# Editing a nanobody against an actinomycete DUF4913 protein

The starting design was a 115-residue nanobody, modelled against helices and an adjoining loop of a DUF4913 domain-containing protein from Actinomycetes. All structures and binding changes here were computed, not measured.

Target sequence: MSSCSPHVPAGPSASTQLSPRGDHPVNRPSPRDHDAVLADLDARLTRLTSDVEDLASLTRADAPAAADAASQPESPGFPVPPVYTSAEVWVREFVFEVFQRPFGGEVRWCASWQDHPEAVLRLEAMWRAWEVLHQDDGLGLSRWLLSHFDPSFTVLTGRTGPFARCTVERHVA

Starting nanobody: QVQLQESGGGLVQPGGSLRLSCAASGSISGILLVGWYRQPPGKQREWVATIFKSGRLNYADSVKGRFAISRDNAKNTVYLQMNDLKPEDTAVYYCNALQGLSTSWGQGTQVTVSS

The predicted pose of the binder on its target:
């Protein structure tokens, strides 16, 4: 339980910025005082904008999959030609060959996943992202796992996901 | 990492046949697929055929019935048999392999179909 009502002002470190300070003139403000404040605000906004651009540059430097995708003709986020010709082929020949997980109990799957529109949407999106991101020898696959595969595959295979009423061998809509 | 070398390209008349080879050497474990691609003059590289670790085959519509992909595991070689060749099949043919999560490409072999 909080033991006190908040009393302000804060302590008198005599220069606390929460109180009226004698640091600002008690004289009537002049137009030059407003100009100086505006110039300071403008300088601070300019510096903040530059800092945001610098941070954005660092983020782009840590996204090497985009650089690899730029070497392809401008297919929207999808290389031409892809390694796998469809999401169905990719699920069968890559996902299950690499992610050999037991299904059952808490990890749901449906052999007729193509009959689940949410699964089709999610697996298509995961495949298309994989086709772009796997080409980046640096962080592309890590980014794909964290941003595309793990979130959607967890939803798909979860107890409340689209396969919740299915078994591996039996589809229930 | 796997190293790939294509061979078998050349000049052939329309209606003729060629067999391309993609020989794999170096570290060959973990190969999930081998694919054939081609790049016609002045055009983008396009997919031709794939053989998967499972043994399943997949072909582009433009080559179905004329091309056949096969694998000889003893020689670590994938073949592309190309029959009934047409001028539009003229291209540099490349093989690639997906090994683990990385793609490796060969250097390419020129196929020219001309009268």
């Amino acid at each position: 339980m909080s033991s006190c009502s908040p009393h302000v002002p804060a302590g008198p470190s005599a220069s606390t910025q929460l109180s009226p300070r004698g640091d600002h003139p008690v004289n009537r403000p002049s137009p030059r005082d407003h100009d100086a404040v505006l110039a300071d605000l403008d300088a601070r906004l300019t510096r903040l904008t530059s800092d945001v651009e610098d941070l954005a540059s660092l983020t782009r430097a840590d996204a090497p999959a985009a650089a690899d995708a730029a070497s392809q003709p401008e297919s929207p986020g999808f290389p031409v030609p892809p390694v796998y010709t469809s999401a169905e082929v990719w699920v069968r020949e890559f996902v299950f060959e690499v992610f050999q997980r037991p299904f059952g109990g808490e990890v749901r799957w449906c052999a007729s996943w193509q009959d689940h529109p949410e699964a089709v949407l999610r697996l298509e999106a995961m495949w298309r992202a994989w086709e772009v991101l796997h080409q980046d020898d640096g962080l592309g696959l890590s980014r794909w796992l964290l941003s595309h595969f793990d979130p959607s595959f967890t939803v798909l295979t979860g107890r409340t996901g689209p396969f919740a009423r299915c078994t591996v061998e039996r589809h229930v809509a | 990492q796997v190293q790939l070398q294509e061979s078998g390209g050349g000049l052939v008349q329309p209606g003729g046949s060629l067999r391309l080879s993609c020989a794999a050497s170096g570290s060959i474990s973990g190969i999930l697929l081998v694919g054939w691609y081609r790049q016609p003059p002045g055009k983008q590289r396009e997919w031709v055929a794939t053989i998967f670790k499972s043994g399943r085959l997949n072909y582009a519509d433009s080559v179905k019935g004329r091309f056949a992909i096969s694998r000889d595991n003893a020689k670590n070689t994938v073949y592309l048999q190309m029959n009934d060749l047409k001028p539009e099949d003229t291209a540099v043919y490349y093989c690639n392999a997906l090994q683990g999560l990385s793609t490796s490409w060969g250097q390419g072999t020129q196929v020219t179909v001309s009268s």

Numbering is sequential along each chain, rather than by an antibody scheme. In the nanobody's CDR1, Leu32 rested against target Phe94 and Val98, and Leu33 against Val83 and Tyr84. Framework residues Tyr37 and Trp47 met the target loop around Pro81. CDR2 faced the target's Tyr84 to Glu93 stretch, while CDR3 reached Tyr84, Phe94, Trp130, His134 and Leu141. All edits were in the nanobody, each made on the best design so far, called the working design.

## 1. L32I

The L32I mutant's affinity was estimated to be far lower than the starting design's. Leu32 had nestled against target Phe94 and Val98, but the mutant could not be placed reliably. Isoleucine is similarly hydrophobic yet branches nearer the backbone, so shape may have been the problem.

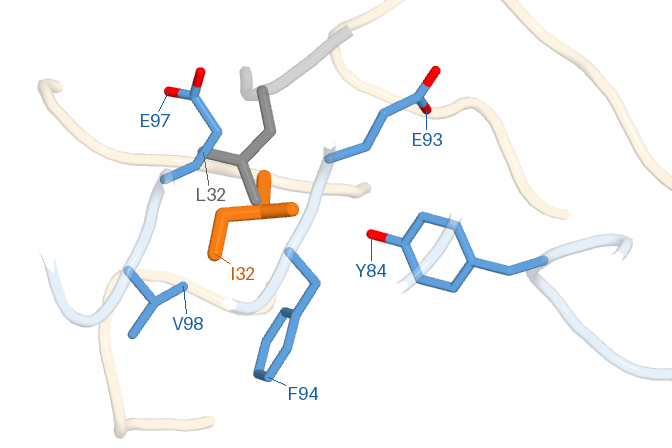
L32I near target Phe94 and Val98, with the old side chain gray, the new one orange and target residues blue. Here and below, any dashes link polar atoms that lie close in one sampled model; some don't hold up in repeat predictions, and the text doesn't count them.

## 2. L32I and L98F

Predicted affinity after L32I and L98F was sharply reduced. Leu98 had lain against target Tyr84 and Trp130, and no dependable binding arrangement emerged for the mutant. Since L32I alone had done the same, this said little about phenylalanine.

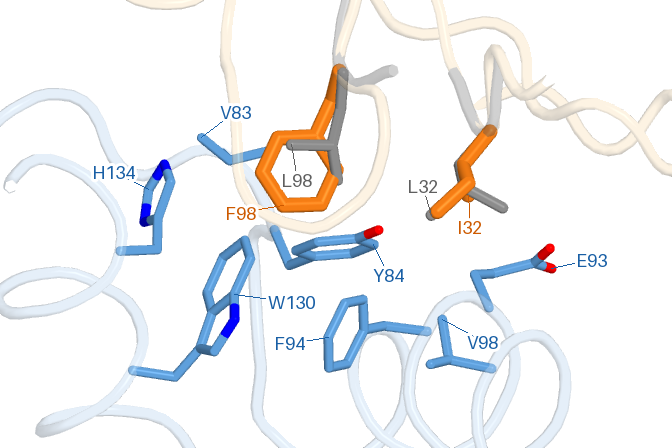
L98F and L32I overlaid on the earlier pose, near target Tyr84, Phe94, Val98 and Trp130.

## 3. N58L

The N58L edit seemed to hurt predicted binding badly. Asn58 had hydrogen-bonded to target Thr85, which leucine's side chain cannot do. With the mutant's position uncertain, the contacts could not separate that loss from a poor fit of the greasy replacement.

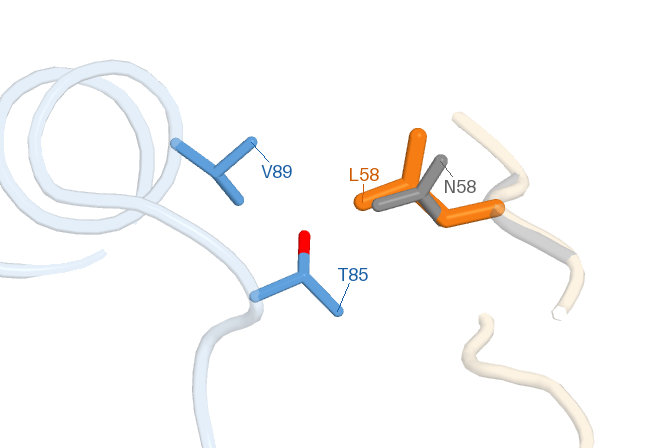
N58L overlaid on the earlier pose, beside target Thr85 and Val89.

## 4. L98I

The L98I mutant was modelled to bind much worse, with no convincing placement on the target. Leucine had fitted against the target's Tyr84 and Trp130 rings, and moving its branch toward the backbone may have spoiled that fit.

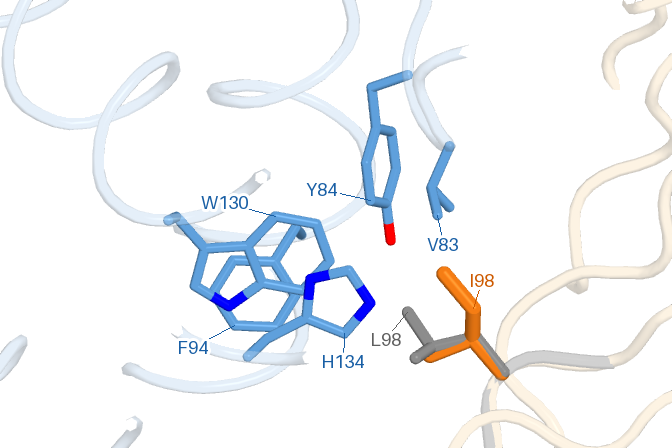
L98I overlaid on the earlier pose, near target Tyr84 and Trp130.

## 5. S54G

S54G strongly disfavored binding in the prediction. Ser54's hydroxyl had hydrogen-bonded to target Glu93. Glycine removed that donor and probably loosened CDR2, either of which could explain why the mutant found no reliable pose.

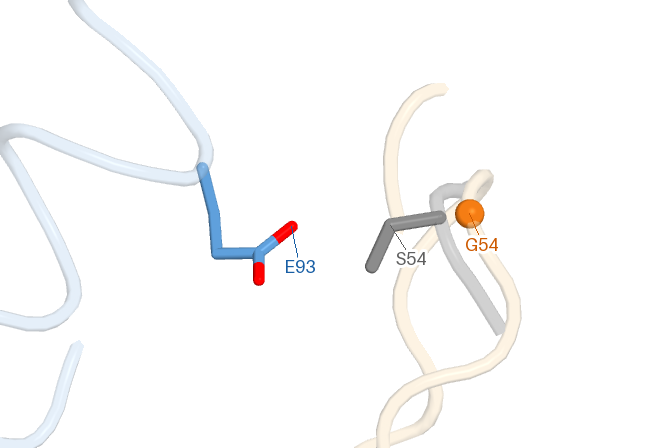
S54G overlaid on the earlier pose, beside target Glu93.

## 6. F52H and T103L

What F52H and T103L did to computed binding was reduce it greatly. Phe52 had covered target Tyr84, Val89 and Glu93, while Thr103 had hydrogen-bonded to His134. The mutant put a smaller, more polar ring at one site and removed the hydroxyl at the other. Its placement was uncertain, and neither edit could be singled out.

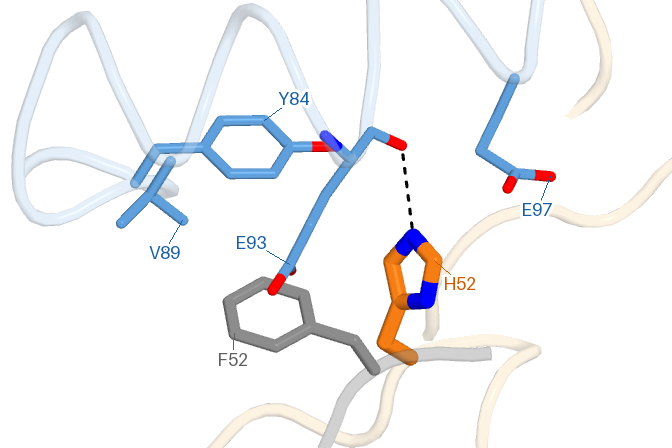
F52H near target Tyr84, Val89 and Glu93.

## 7. R56T and T103L

With R56T and T103L, affinity was estimated to be higher than the working design's. Arg56 had pressed against target Arg92, bringing positive charges together, whereas Thr56 hydrogen-bonded to Glu93. Leu103 traded threonine's bond to target His134 for nonpolar contact with Val83.

Relieving repulsion was a plausible benefit, though the credit belonged to the pair. Both edits entered the working design. Leu103 being acceptable here also cast suspicion on F52H in the previous mutant.

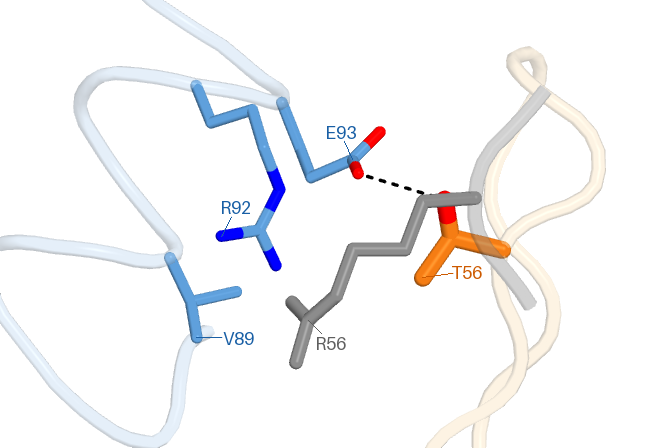
R56T beside target Arg92 and Glu93.

## 8. L32I and F52M

Predicted affinity after L32I and F52M fell steeply. Leu32's contact with target Phe94 and Phe52's with Tyr84, Val89 and Glu93 gave way to an unresolved arrangement. Methionine lacks a flat aromatic face, but the already damaging L32I obscured its effect.

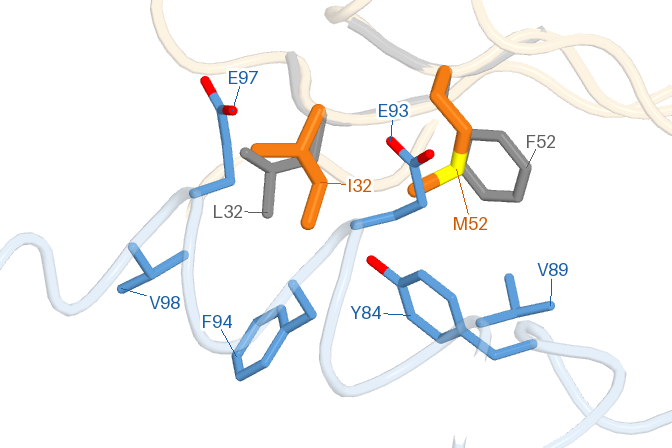
F52M and L32I overlaid on the earlier pose, near target Tyr84, Val89, Glu93 and Phe94.

## 9. L103I

L103I seemed to hurt modelled binding. Leu103 had sat against target Val83, while isoleucine only grazed Val83 and His134. Leucine's more distant branch probably reached this surface better.

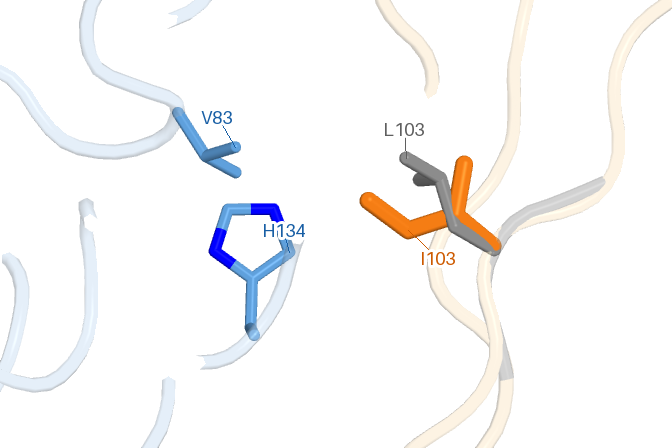
L103I near target Val83 and His134, with the old binder overlaid on the new pose.

## 10. S54A and T56Y

With S54A and T56Y, the interface was predicted to be much weaker. Both original hydroxyls had bonded to target Glu93. Alanine has none, and tyrosine holds its own much farther out, so the pair plausibly dismantled that anchor. No trustworthy pose was available to check this.

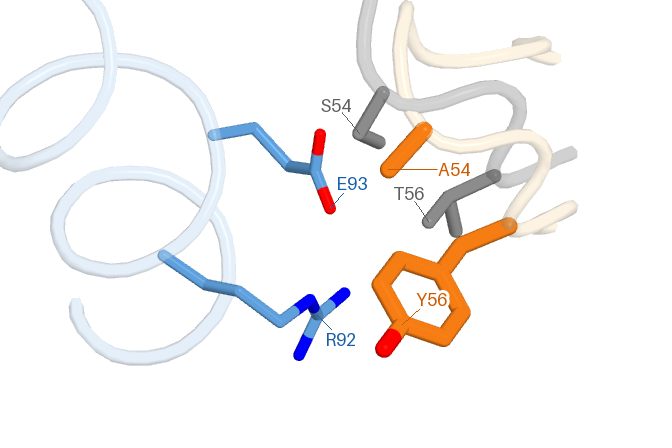
T56Y and S54A near target Arg92 and Glu93.

## 11. L98F and L101I

Together, L98F and L101I had a roughly neutral influence on predicted binding. Phe98 kept the contact with target Trp130 but exchanged Tyr84 for Phe94. Leu101 had touched target Phe94 and Leu141, whereas Ile101 merely brushed Leu141. Nanobody Trp47 also left target Pro81. The new ring may have compensated for these losses, but the edits were not kept.

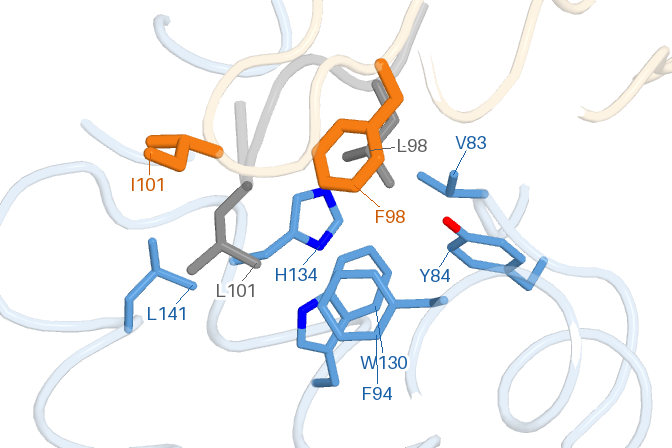
L98F and L101I among target Tyr84, Phe94, Trp130 and Leu141.

## 12. L32F

What L32F did to expected binding was reduce it. Leucine had contacted target Phe94, while phenylalanine leaned on Val98 instead. Taken with L32I, this suggested that the site needed leucine's shape more than hydrophobic bulk.

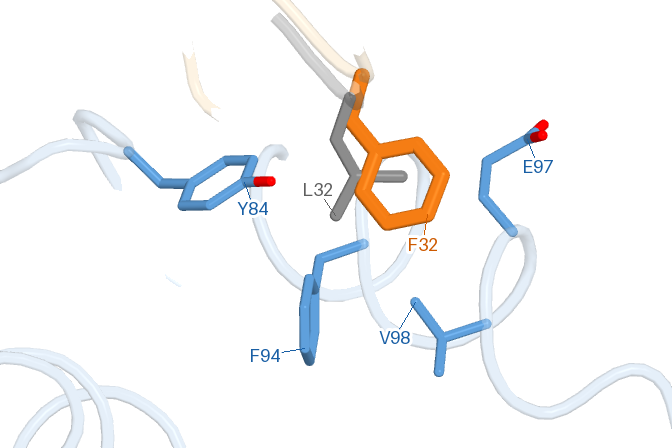
L32F near target Phe94 and Val98.

## 13. L33I and L101I

The affinity of the L33I, L101I mutant was estimated to be far below the working design's. Ile33 retained leucine's contacts with target Val83 and Tyr84, and Ile101 kept Leu141 but lost Phe94. These modest differences did not explain so large a drop. L101I had been tolerated alongside L98F, so either L33I was costly or Phe98 had masked a cost.

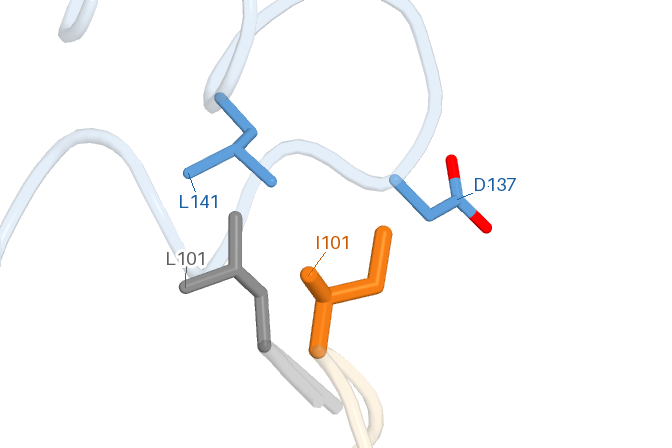
L101I near target Asp137 and Leu141, with the old binder overlaid on the new pose.

## 14. F52L and S54A

Computed affinity after F52L and S54A was greatly reduced, and the binding geometry was unclear. The edits removed both the ring lying over target Tyr84, Val89 and Glu93 and a hydroxyl bonded to Glu93. Either loss could have mattered.

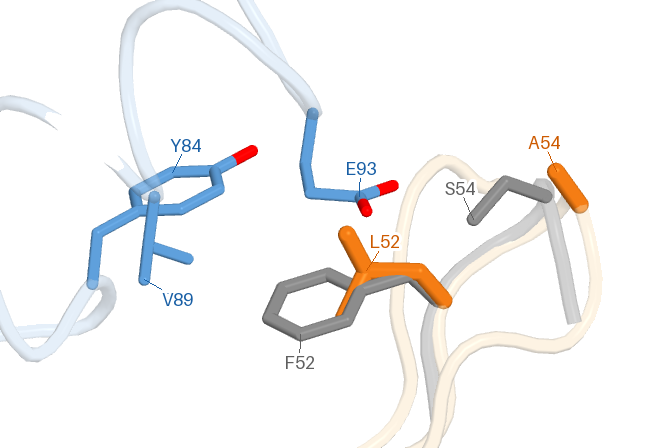
F52L and S54A overlaid on the earlier pose, near target Tyr84, Val89 and Glu93.

## 15. T56R and L98V

T56R with L98V seemed to hurt in the model. Arginine replaced threonine's hydrogen bond to target Glu93 with a salt bridge, but again crowded the like-charged Arg92. Valine only skimmed target Val83 and Tyr84, where leucine had engaged Tyr84 and Trp130. Nanobody Leu103 gained contact with target His134, yet repulsion, shorter reach or both apparently outweighed the gains.

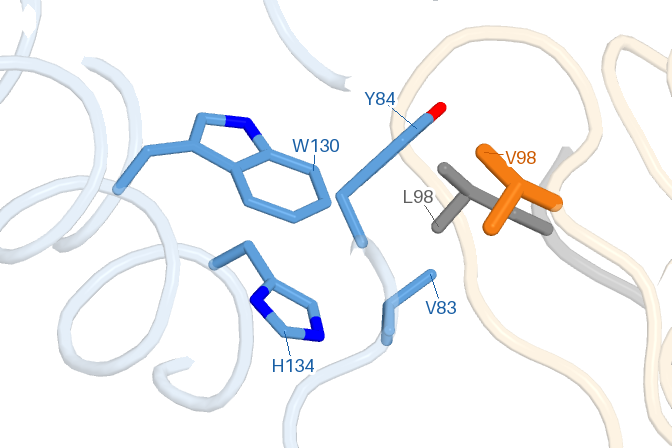
L98V near target Val83, Tyr84 and Trp130.

## 16. L101F

The L101F mutant was predicted to bind much better. Leucine had touched target Phe94 and Leu141. Phenylalanine gave up Phe94 and settled among Trp130, Leu133, His134, Gly140, Leu141 and Trp144, suggesting that its broad ring filled a largely hydrophobic hollow.

Elsewhere, nanobody Tyr37 gained a hydrogen bond to the target's Pro82 backbone, Leu103 met His134, and Trp47 lost Pro81. L101F joined the working design.

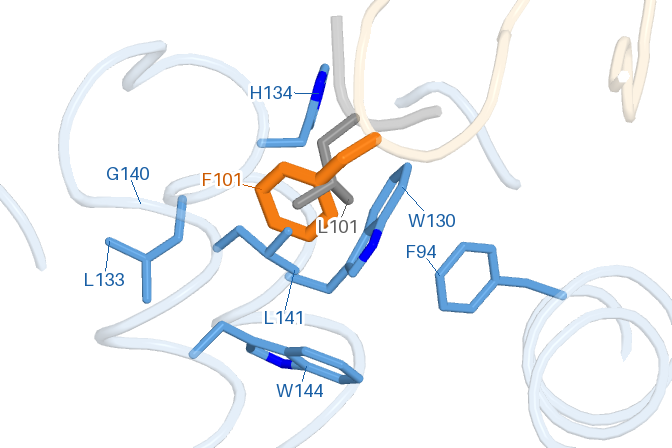
L101F among target Trp130, Leu133, His134, Gly140, Leu141 and Trp144.

## 17. S54D and L98M

S54D with L98M strongly disfavored modelled binding. Aspartate replaced serine's bond to target Glu93 with a negative charge near both Glu93 and Glu97. Met98 kept target Trp130 and exchanged Tyr84 for Val83 and His134, while nanobody Tyr37 lost its bond to Pro82. Repulsion was the likeliest cause, although methionine could have contributed.

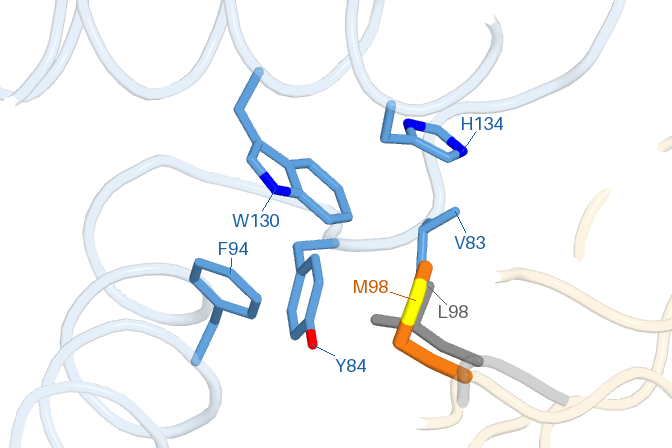
L98M near target Val83, Tyr84, Trp130 and His134.

## 18. N58G and G100L

What N58G and G100L did to predicted binding was improve it. Gly100 had scarcely reached target Phe94, whereas leucine made contact with Val98. Asn58 by now only brushed target Thr85 and Val89, and glycine made no lasting contact. Nanobody Trp47 regained target Pro81, while Tyr37 lost its Pro82 bond and Phe101 lost Trp130 and Leu133.

The added nonpolar contact may have helped, but neither edit was tested alone. Glycine's acceptability also suggested that N58L had suffered from more than a missing hydrogen bond. Both edits were kept.

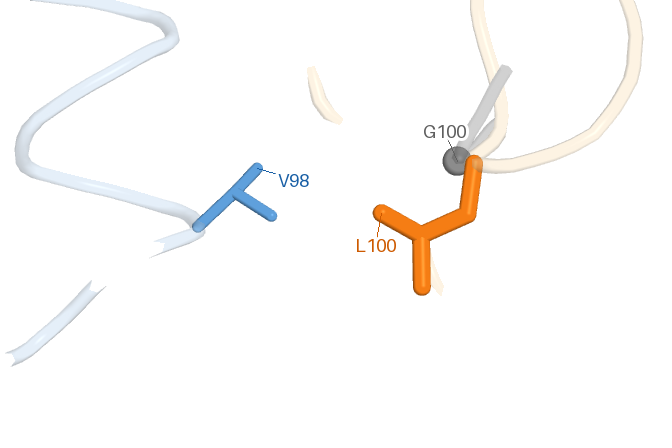
G100L beside target Val98.

## The resulting design

The best design overall carried R56T, N58G, G100L, L101F and T103L. It was predicted to bind far better than the start, with a confidently modelled interface.

Final nanobody: QVQLQESGGGLVQPGGSLRLSCAASGSISGILLVGWYRQPPGKQREWVATIFKSGTLGYADSVKGRFAISRDNAKNTVYLQMNDLKPEDTAVYYCNALQLFSLSWGQGTQVTVSS

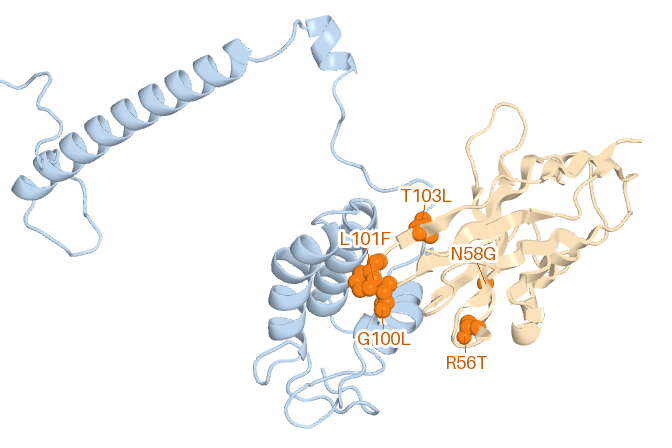
The final complex, with the target pale blue, the binder pale orange and side chains that differ from the start as orange spheres.

## What the predictions favor

The predictions favored closely fitted hydrophobic side chains. Nanobody Leu32 and Leu100 covered the target's Phe94 and Val98 patch, while Leu33, Phe52, Leu98 and Leu103 spread across Val83, Tyr84, Val89 and Trp130. Framework Tyr37 and Trp47 held target Pro81. Phenylalanine at 101 gave the clearest single-edit gain, although it was not among the final model's main contacts, leaving its exact seat uncertain.

At the target's acidic patch, the models favored small hydroxyl donors at nanobody positions 54 and 56 for Glu93, and the final design's Lys53 formed a salt bridge with Glu97.

They argued against isoleucine at 32, 98 or 103, phenylalanine at 32, glycine at 54 and leucine at 58. On evidence from paired edits only, they also discouraged replacing Phe52 or Leu33, putting an acid beside target Glu93 and Glu97, and putting arginine beside target Arg92.